Engineer: A phenylalanine sits in one of the target's loops, surrounded by acidic residues. The target is a bacterial polymerase beta nucleotidyltransferase domain-containing protein, and the binder is a nanobody, numbered sequentially along its chain.

The target sequence is: MTTEQQIVATFLPFAPEKIILFGSQAHGGNDEFSDIDLIIVYKTEKRFMDRLRDLYMAWNFSKAVDILAYTPDEFNMMIRENPFIQDAVANGKTLYARPH

The starting nanobody is: QVQLVESGGGLVQAGDSLRLSCAASGRTDDISRMGWFRQAPGKERERVASIILIIDYPDYADSVKGRFTISRDNAKRTLYLQMNTLKPEDTAVYYCAARDYRRLTYWGQGTQVTVSS

Computed backbone of the complex, before any changes:
């Protein structure tokens, strides 16, 4: 099972709209803290930090991960307005997108 | 804004222990991760240990597993690194770092650790 398959399987129970991978596994990527950088988009009423708690508690791999957790509305705003998120999406890999 | 101040570095002999402290101040409520990094002369900075604050989950570089322990005191907003069984190859400037939820990274000034054989 590949790392990407493990990521999708780990977070699918949260019913995500989208999971995007960015950064590099060969080196700490473009981030000092993590080997794996993820954007996870899912519907939730929780505050940002409470989302992070839930998602990090589900993660049990040995690799360091950094997670950005947005609702669909927040993600749509970030794509329009945040240069870091724009770059991450443009250069990242969509691992999962919810079918309709 | 977050400020980080390291302390506890020094000169020790191989086999000794040393405890580093990192005091965090400013707007610390949004910090999601903290960690210790080190840089030896002529080498790239490397992650030594980090901790995901909200779940208190530590991660260690292979070179320090079993010898170093990261911990924190929420009330004092202080991060610690307990370094046991120190080796000459642990000689470096050690930096405290913090990451907020917007992916901004804050660095301390560093503290020198020198381990003589």
């Amino acid at each position: 099972m590949t790392t990407e398959q493990q990521i999708v399987a780990t977070f699918l129970p949260f019913a995500p709209e989208k999971i995007i991978l960015f950064g590099s596994q060969a080196h700490g990527g473009n981030d000092e803290f993590s080997d794996i950088d993820l954007i996870i988009v899912y519907k939730t009423e929780k505050r940002f930090m409470d989302r992070l708690r839930d998602l990090y508690m589900a993660w049990n791999f040995s690799k360091a991960v950094d997670i950005l957790a947005y609702t669909p509305d927040e993600f749509n705003m970030m794509i329009r307005e945040n240069p870091f998120i724009q770059d991450a999406v443009a250069n990242g890999k969509t691992l999962y997108a919810r079918p309709h | 804004q977050v400020q980080l101040v390291e302390s506890g570095g020094g000169l020790v002999q191989a086999g000794d222990s040393l405890r580093l402290s990192c005091a965090a101040s400013g707007r610390t409520d949004d910090i999601s991760r903290m960690g210790w990094f080190r840089q030896a002369p002529g080498k790239e900075r490397e992650r030594v240990a980090s901790i995901i604050l909200i779940i208190d989950y530590p991660d260690y570089a292979d070179s320090v597993k079993g010898r170093f322990t990261i911990s924190r005191d929420n009330a004092k907003r202080t991060l610690y690194l307990q370094m046991n069984t120190l080796k000459p190859e642990d000689t470096a400037v050690y930096y405290c770092a913090a990451r907020d939820y917007r992916r901004l990274t804050y660095w301390g000034q560093g503290t020198q650790v020198t381990v003589s054989s």

How do they meet?

Analyst: Every structure and binding outcome here comes from prediction, with nothing measured. That phenylalanine is target F33, enclosed by binder R33, F37, R47, S50, A97, R99 and T105. In the binder's CDR3, R99 and R103 pair with target aspartates, while its CDR2 isoleucines lie against the helix carrying target M49, R53, Y56 and M57. Each step makes swaps in the working design, the best binder so far, and is judged against it.

Engineer: What's the verdict on R to Y at position 33, R to K at 99 and R to L at 103?

Analyst: Unfavourable, with weaker predicted binding. The old arginines hold target F33, the V65 backbone and the acidic D31, D37 and D66. The variant has no reliable placement, so lost charge pairing is a plausible cause, but no single swap can be blamed.

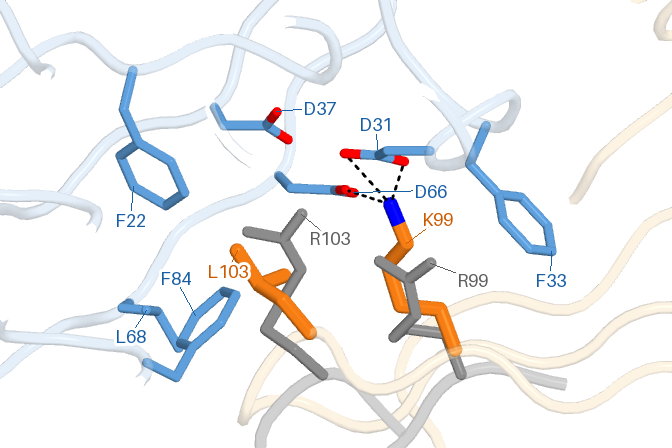
R to L at 103 and R to K at 99 near target D31, D37 and D66, with old side chains gray, new ones orange and target residues blue. Here and below, any dashes link polar atoms that lie close in one sampled model; the text follows the consensus of the predictions, so the two can differ.

Engineer: Which way does Y to R at position 57 shift affinity?

Analyst: Upward; affinity likely rises. The CDR2 tyrosine only grazes target F61, whereas arginine hydrogen-bonds to the backbone of target Y56 and W59. Its long, donor-rich side chain seems suited to reaching those carbonyls. The swap joins the working design.

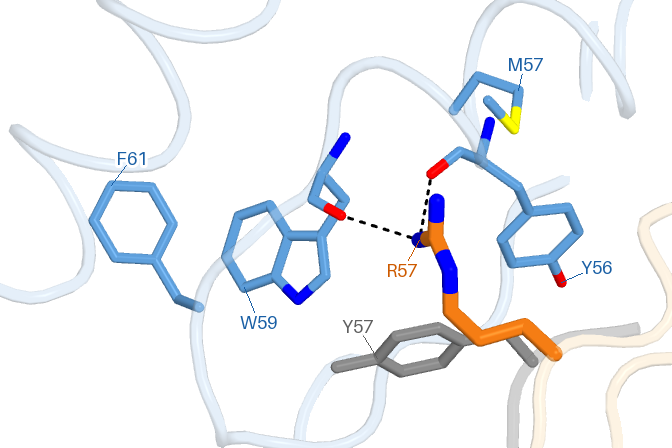
Y to R at 57, with target Y56, W59 and F61.

Engineer: Summarise the consequence of S to G at position 50, I to T at 54 and I to F at 55.

Analyst: Greatly reduced binding is predicted. Binder S50 rests on target F33, and the isoleucines cover target M49, R53, Y56 and M57. Reshaping them together may spoil that fit, though the new arrangement is too uncertain to say how.

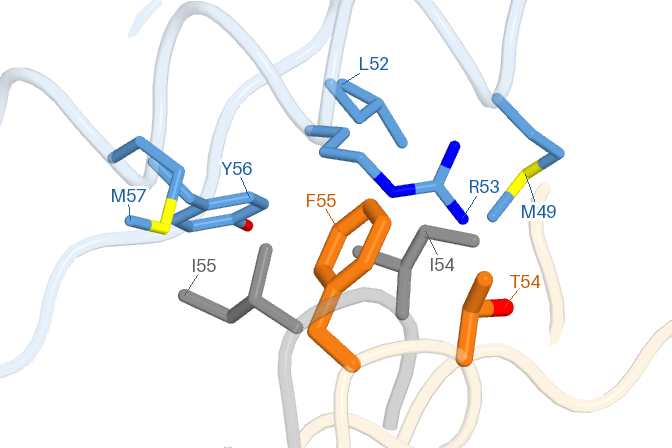
I to F at 55 and I to T at 54, with target M49, R53, Y56 and M57.

Engineer: How does R to K at position 33 fare?

Analyst: About equally, in the prediction. Lysine keeps the packing on target F33, the hydrogen bond to the V65 backbone and the salt bridge with D66. Either long, positive side chain appears to serve, and the working design keeps arginine.

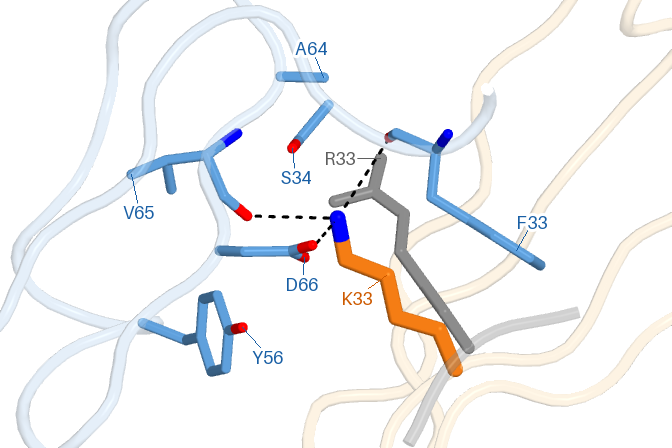
R to K at 33, with target F33, V65 and D66.

Engineer: What's the verdict on R to Y at position 103?

Analyst: Favourable: predicted binding improves. Arginine forms salt bridges with target D37 and D66, but tyrosine lies against target F22, L68 and F84, a hydrophobic patch that probably prefers a ring. Nearby, binder Y101 and R102 reach target M78, and Y101 gains a backbone hydrogen bond to target Y70. The tyrosine is carried forward.

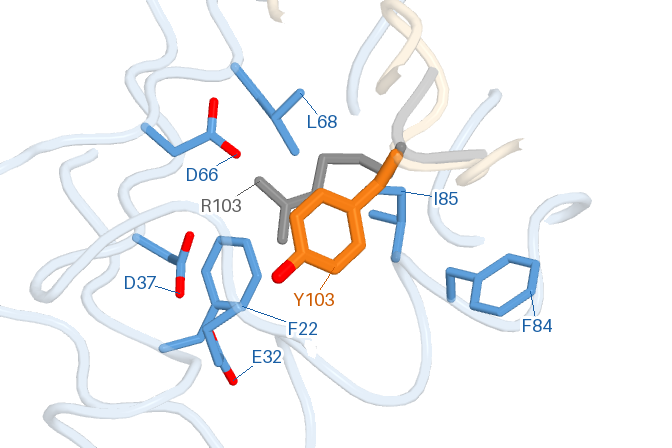
R to Y at 103, with target F22, L68 and F84, the old binder overlaid on the new pose.

Engineer: Predict the direction for D to A at position 100.

Analyst: Downward; affinity likely drops. The aspartate hardly touches target L68, and alanine makes no lasting contact. Yet the neighbouring binder residues lose their hold on target Y70 and M78, suggesting that the aspartate helps shape CDR3.

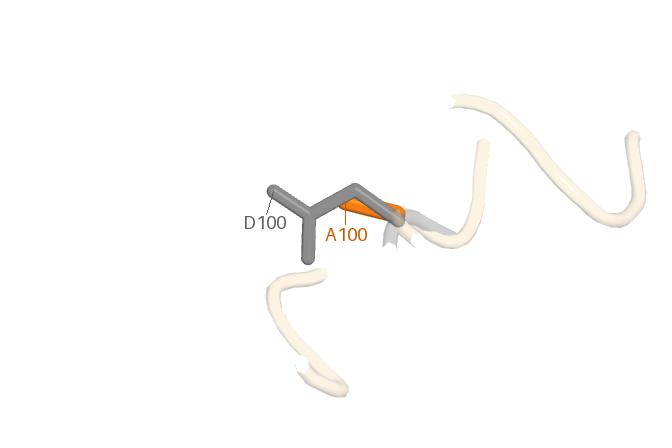
D to A at 100, the old binder overlaid on the new pose, with no target residue close enough to draw.

Engineer: What follows from T to S at position 105?

Analyst: Essentially unaltered predicted binding. Both side chains just brush target F33, so the threonine's extra methyl seems to add little. Threonine stays in the working design.

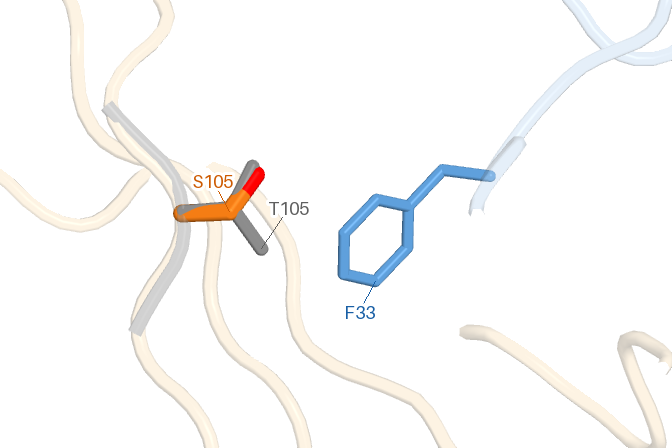
T to S at 105, beside target F33.

Engineer: How does I to N at position 55 compare?

Analyst: It is predicted to fare worse. Isoleucine lies across target R53, Y56 and M57, while asparagine only skims Y56, and binder R57 loses its bond to that residue's backbone. A polar amide is probably poor cover for this greasy helix face.

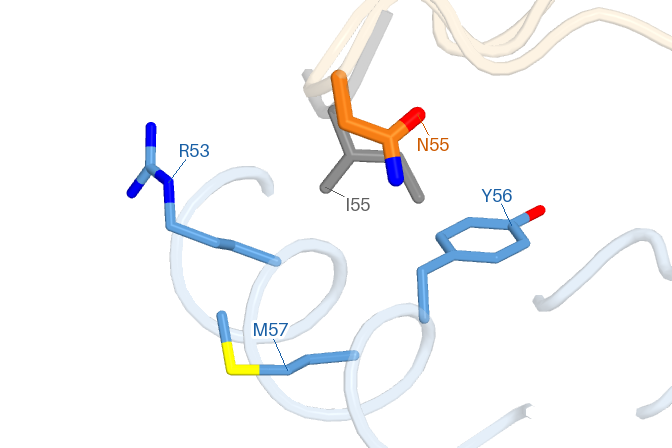
I to N at 55, with target R53, Y56 and M57.

Engineer: Your verdict on R to V at position 99?

Analyst: Unfavourable, with weaker computed binding. Valine still leans on target F33 but cannot replace the arginine's salt bridge with target D66. Binder R33 picks up a bridge to that aspartate, apparently without making up the loss.

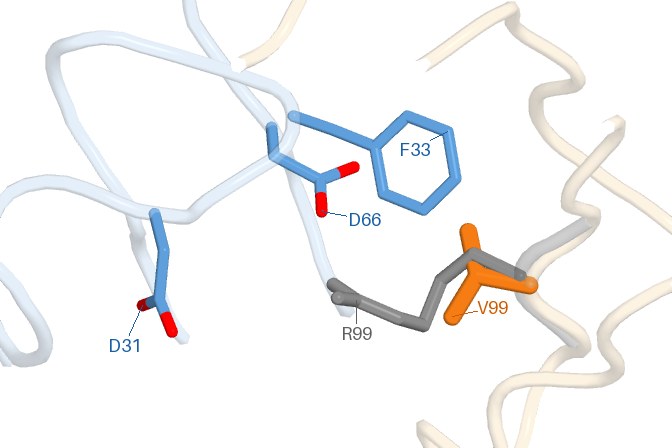
R to V at 99, with target D31, F33 and D66.

Engineer: Where does Y to V at position 103 send affinity?

Analyst: Downward; it likely drops sharply. Valine keeps the contacts with target L68 and F84 but falls short of F22, and binder Y101 lets go of target Y70 and M78. Being hydrophobic seems insufficient here without the reach of a larger side chain.

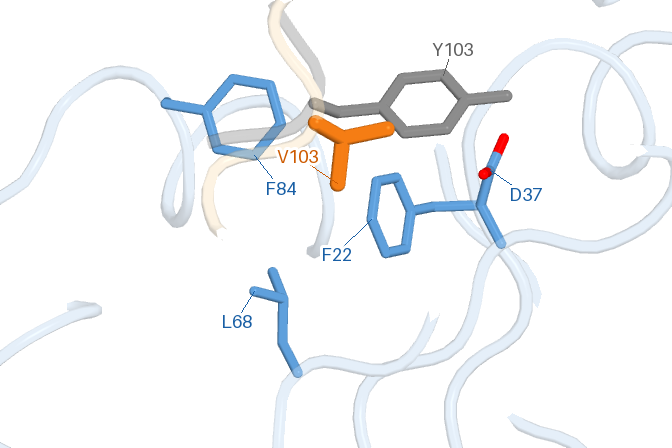
Y to V at 103, with target F22, L68 and F84, the old binder overlaid on the new pose.

Engineer: Summarise the effect of R to S at position 99.

Analyst: Much reduced predicted binding, with no dependable pose. Arginine supplies both packing on target F33 and a charge for D66. Valine retains the packing, whereas little serine presumably offers neither, which would explain the larger loss.

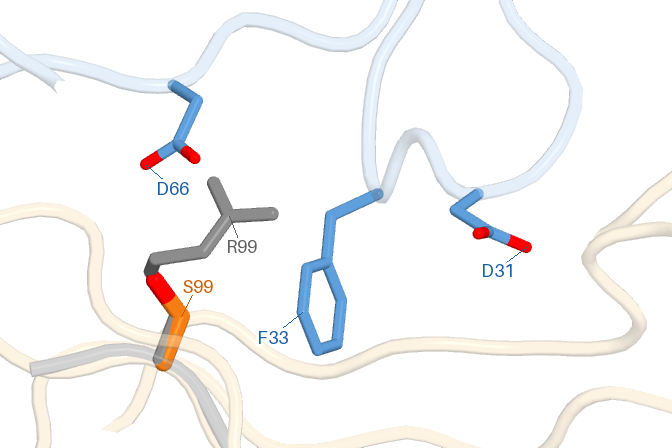
R to S at 99, with target D31, F33 and D66, the variant overlaid on the earlier pose.

Engineer: How do I to L at position 54, A to G at 97 and T to S at 105 fare together?

Analyst: Better, by prediction. Leucine gives up target M49, stays on L52 and R53, and makes a backbone hydrogen bond to R53. Around target F33, glycine recedes and serine settles against the ring. Binder R33 and R45 gain salt bridges with target D66 and E32, respectively. This step cannot apportion credit, although the serine alone is neutral in the earlier design. All three swaps enter the working design.

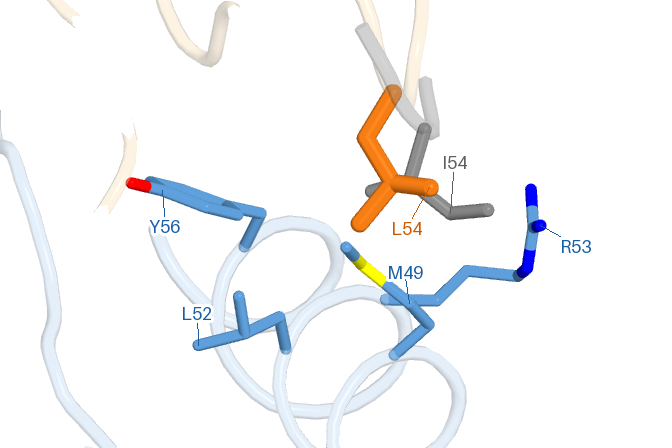
I to L at 54, with target M49, L52 and R53.

Engineer: What's the verdict on I to V at position 52, R to Y at 57 and P to T at 58?

Analyst: Strongly unfavourable, with far weaker predicted binding. Valine still meets target Y56, and position 58 has no stable contact either way. Tyrosine rests on Y56 but forfeits the arginine's bonds to the target's Y56 and W59 backbone. That fits the earlier gain from arginine, though the other swaps may contribute.

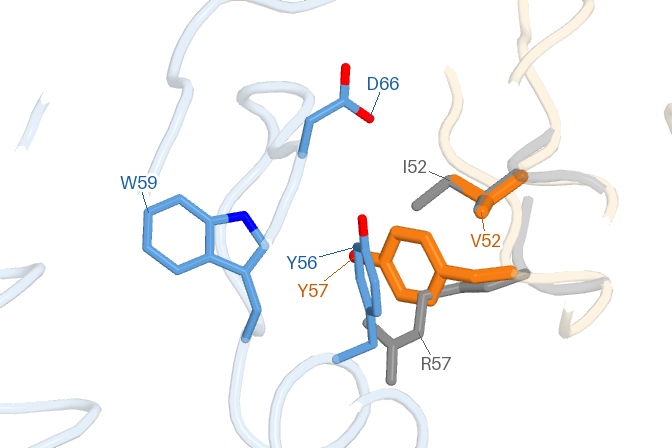
R to Y at 57 and I to V at 52, with target Y56 and W59, the old binder overlaid on the new pose.

Engineer: Predict the shift for D to S at position 30.

Analyst: Neither direction; affinity is likely unchanged. This CDR1 position has no persistent contact with the target before or after, and the aspartate stays.

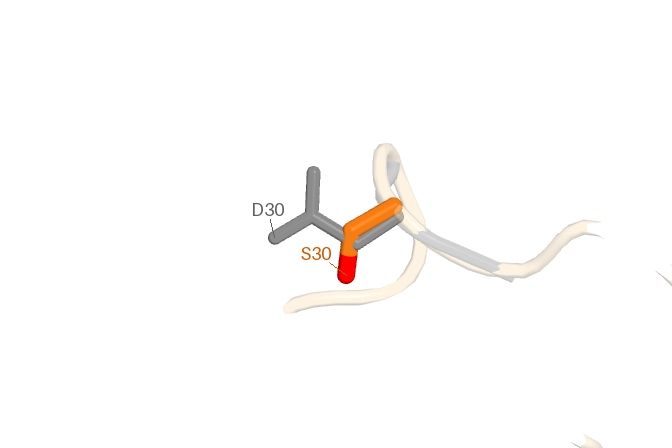
D to S at 30, with no target residue close enough to draw.

Engineer: And the consequence of D to S at position 29?

Analyst: Unaltered predicted binding. Neither side chain engages the target, so this charge also seems dispensable. The working design remains as it is.

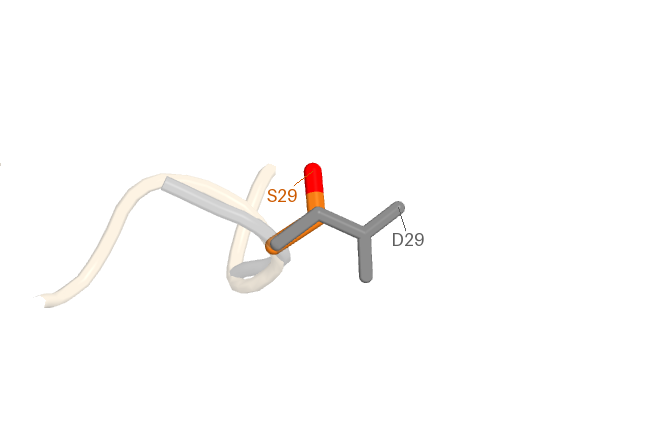
D to S at 29, with no target residue near enough to show.

Engineer: How does G to A at position 97 fare?

Analyst: Worse, in the prediction. Alanine presses on target F33 where glycine scarcely reaches it, but binder R33 loses its bond to the F33 backbone, and binder R47 and I55 lose contact with target S34 and R53, respectively. Glycine may leave room for the ring to seat properly. This isolated reversal suggests it contributes to the earlier combined gain.

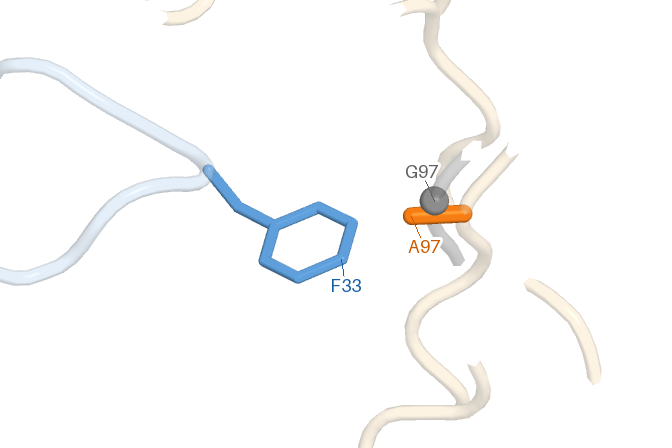
G to A at 97, beside target F33.

Engineer: Your verdict on R to Y at position 57, G to A at 97 and Y to D at 101?

Analyst: Very unfavourable, with much weaker modelled binding. The backbone bonds from position 57 disappear, and alanine again meets target F33. At 101, aspartate trades the tyrosine's packing on target M49 and L52 for contact with F48 and a backbone bond to Y70. Charge may suit that hydrophobic area poorly, but the other two swaps are each already disfavoured.

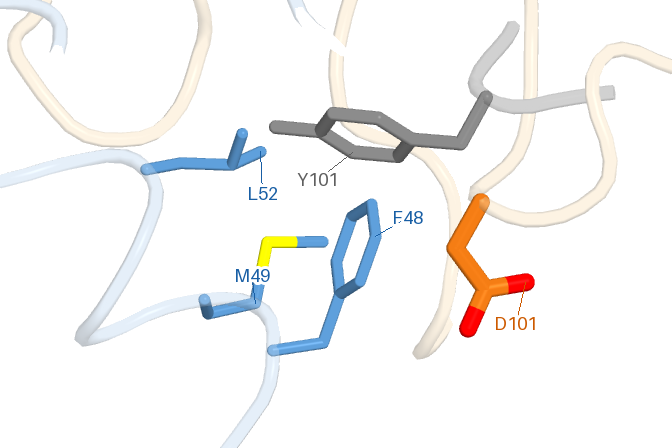
Y to D at 101, with target F48, M49 and L52.

Engineer: Which way does affinity go with L to E at position 54, G to L at 97 and Y to F at 101?

Analyst: Downward; it likely falls steeply. Glutamate forms a salt bridge with target R53 but sits near the like-charged D50. Leucine pushes against target D31 and F33, and phenylalanine moves from target M49 and L52 to F48 and M78. The whole pose shifts, costing binder R33 and R45 contacts with the acidic loop. Repulsion and crowding are both plausible, and cannot be separated here.

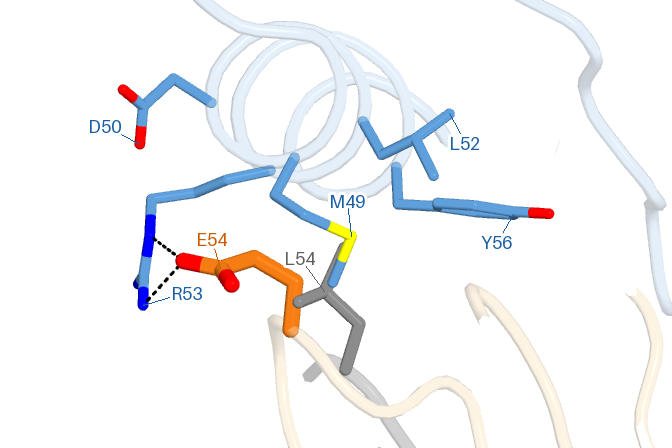
L to E at 54, with target D50, L52 and R53.

Engineer: Which design comes out best overall?

Analyst: The working design with I to L at position 54, Y to R at 57, A to G at 97, R to Y at 103 and T to S at 105. It is predicted to bind far better than the start, with a confidently modelled interface.

Its sequence is: QVQLVESGGGLVQAGDSLRLSCAASGRTDDISRMGWFRQAPGKERERVASIILLIDRPDYADSVKGRFTISRDNAKRTLYLQMNTLKPEDTAVYYCGARDYRYLSYWGQGTQVTVSS

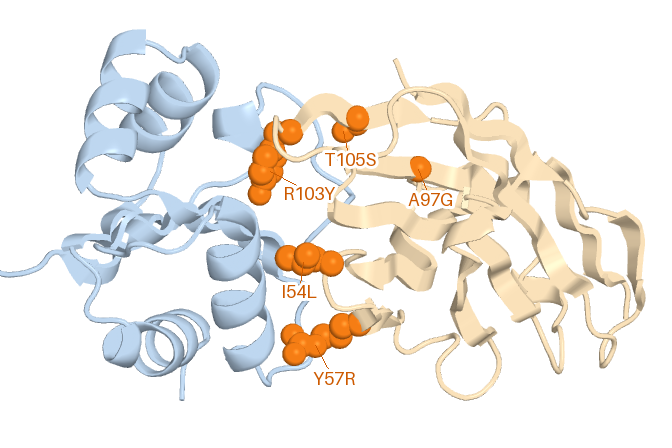
The final complex, target pale blue and binder pale orange, with side chains that differ from the start as orange spheres.

Engineer: So what does this target want from a binder?

Analyst: The predictions favour a roomy cradle for target F33, lined by binder F37, R47, S105 and W107, with glycine at 97. The surrounding acidic residues suit positive side chains: arginine or lysine at binder position 33, and arginine at 99, which finally pairs with target D31, D37 and D66.

Target F22, L68 and F84 favour tyrosine at binder position 103. Along the target's helix, the best model has hydrophobic residues at binder positions 52, 54, 55 and 101, with arginine at 57 reaching the backbone of target Y56 and W59. Binder D100 seems worth keeping for loop shape, while 29 and 30 each tolerate serine.

The predictions argue against added bulk at 97, a polar amide at 55, short uncharged side chains at 99, and shrinking the ring at 103 to a valine.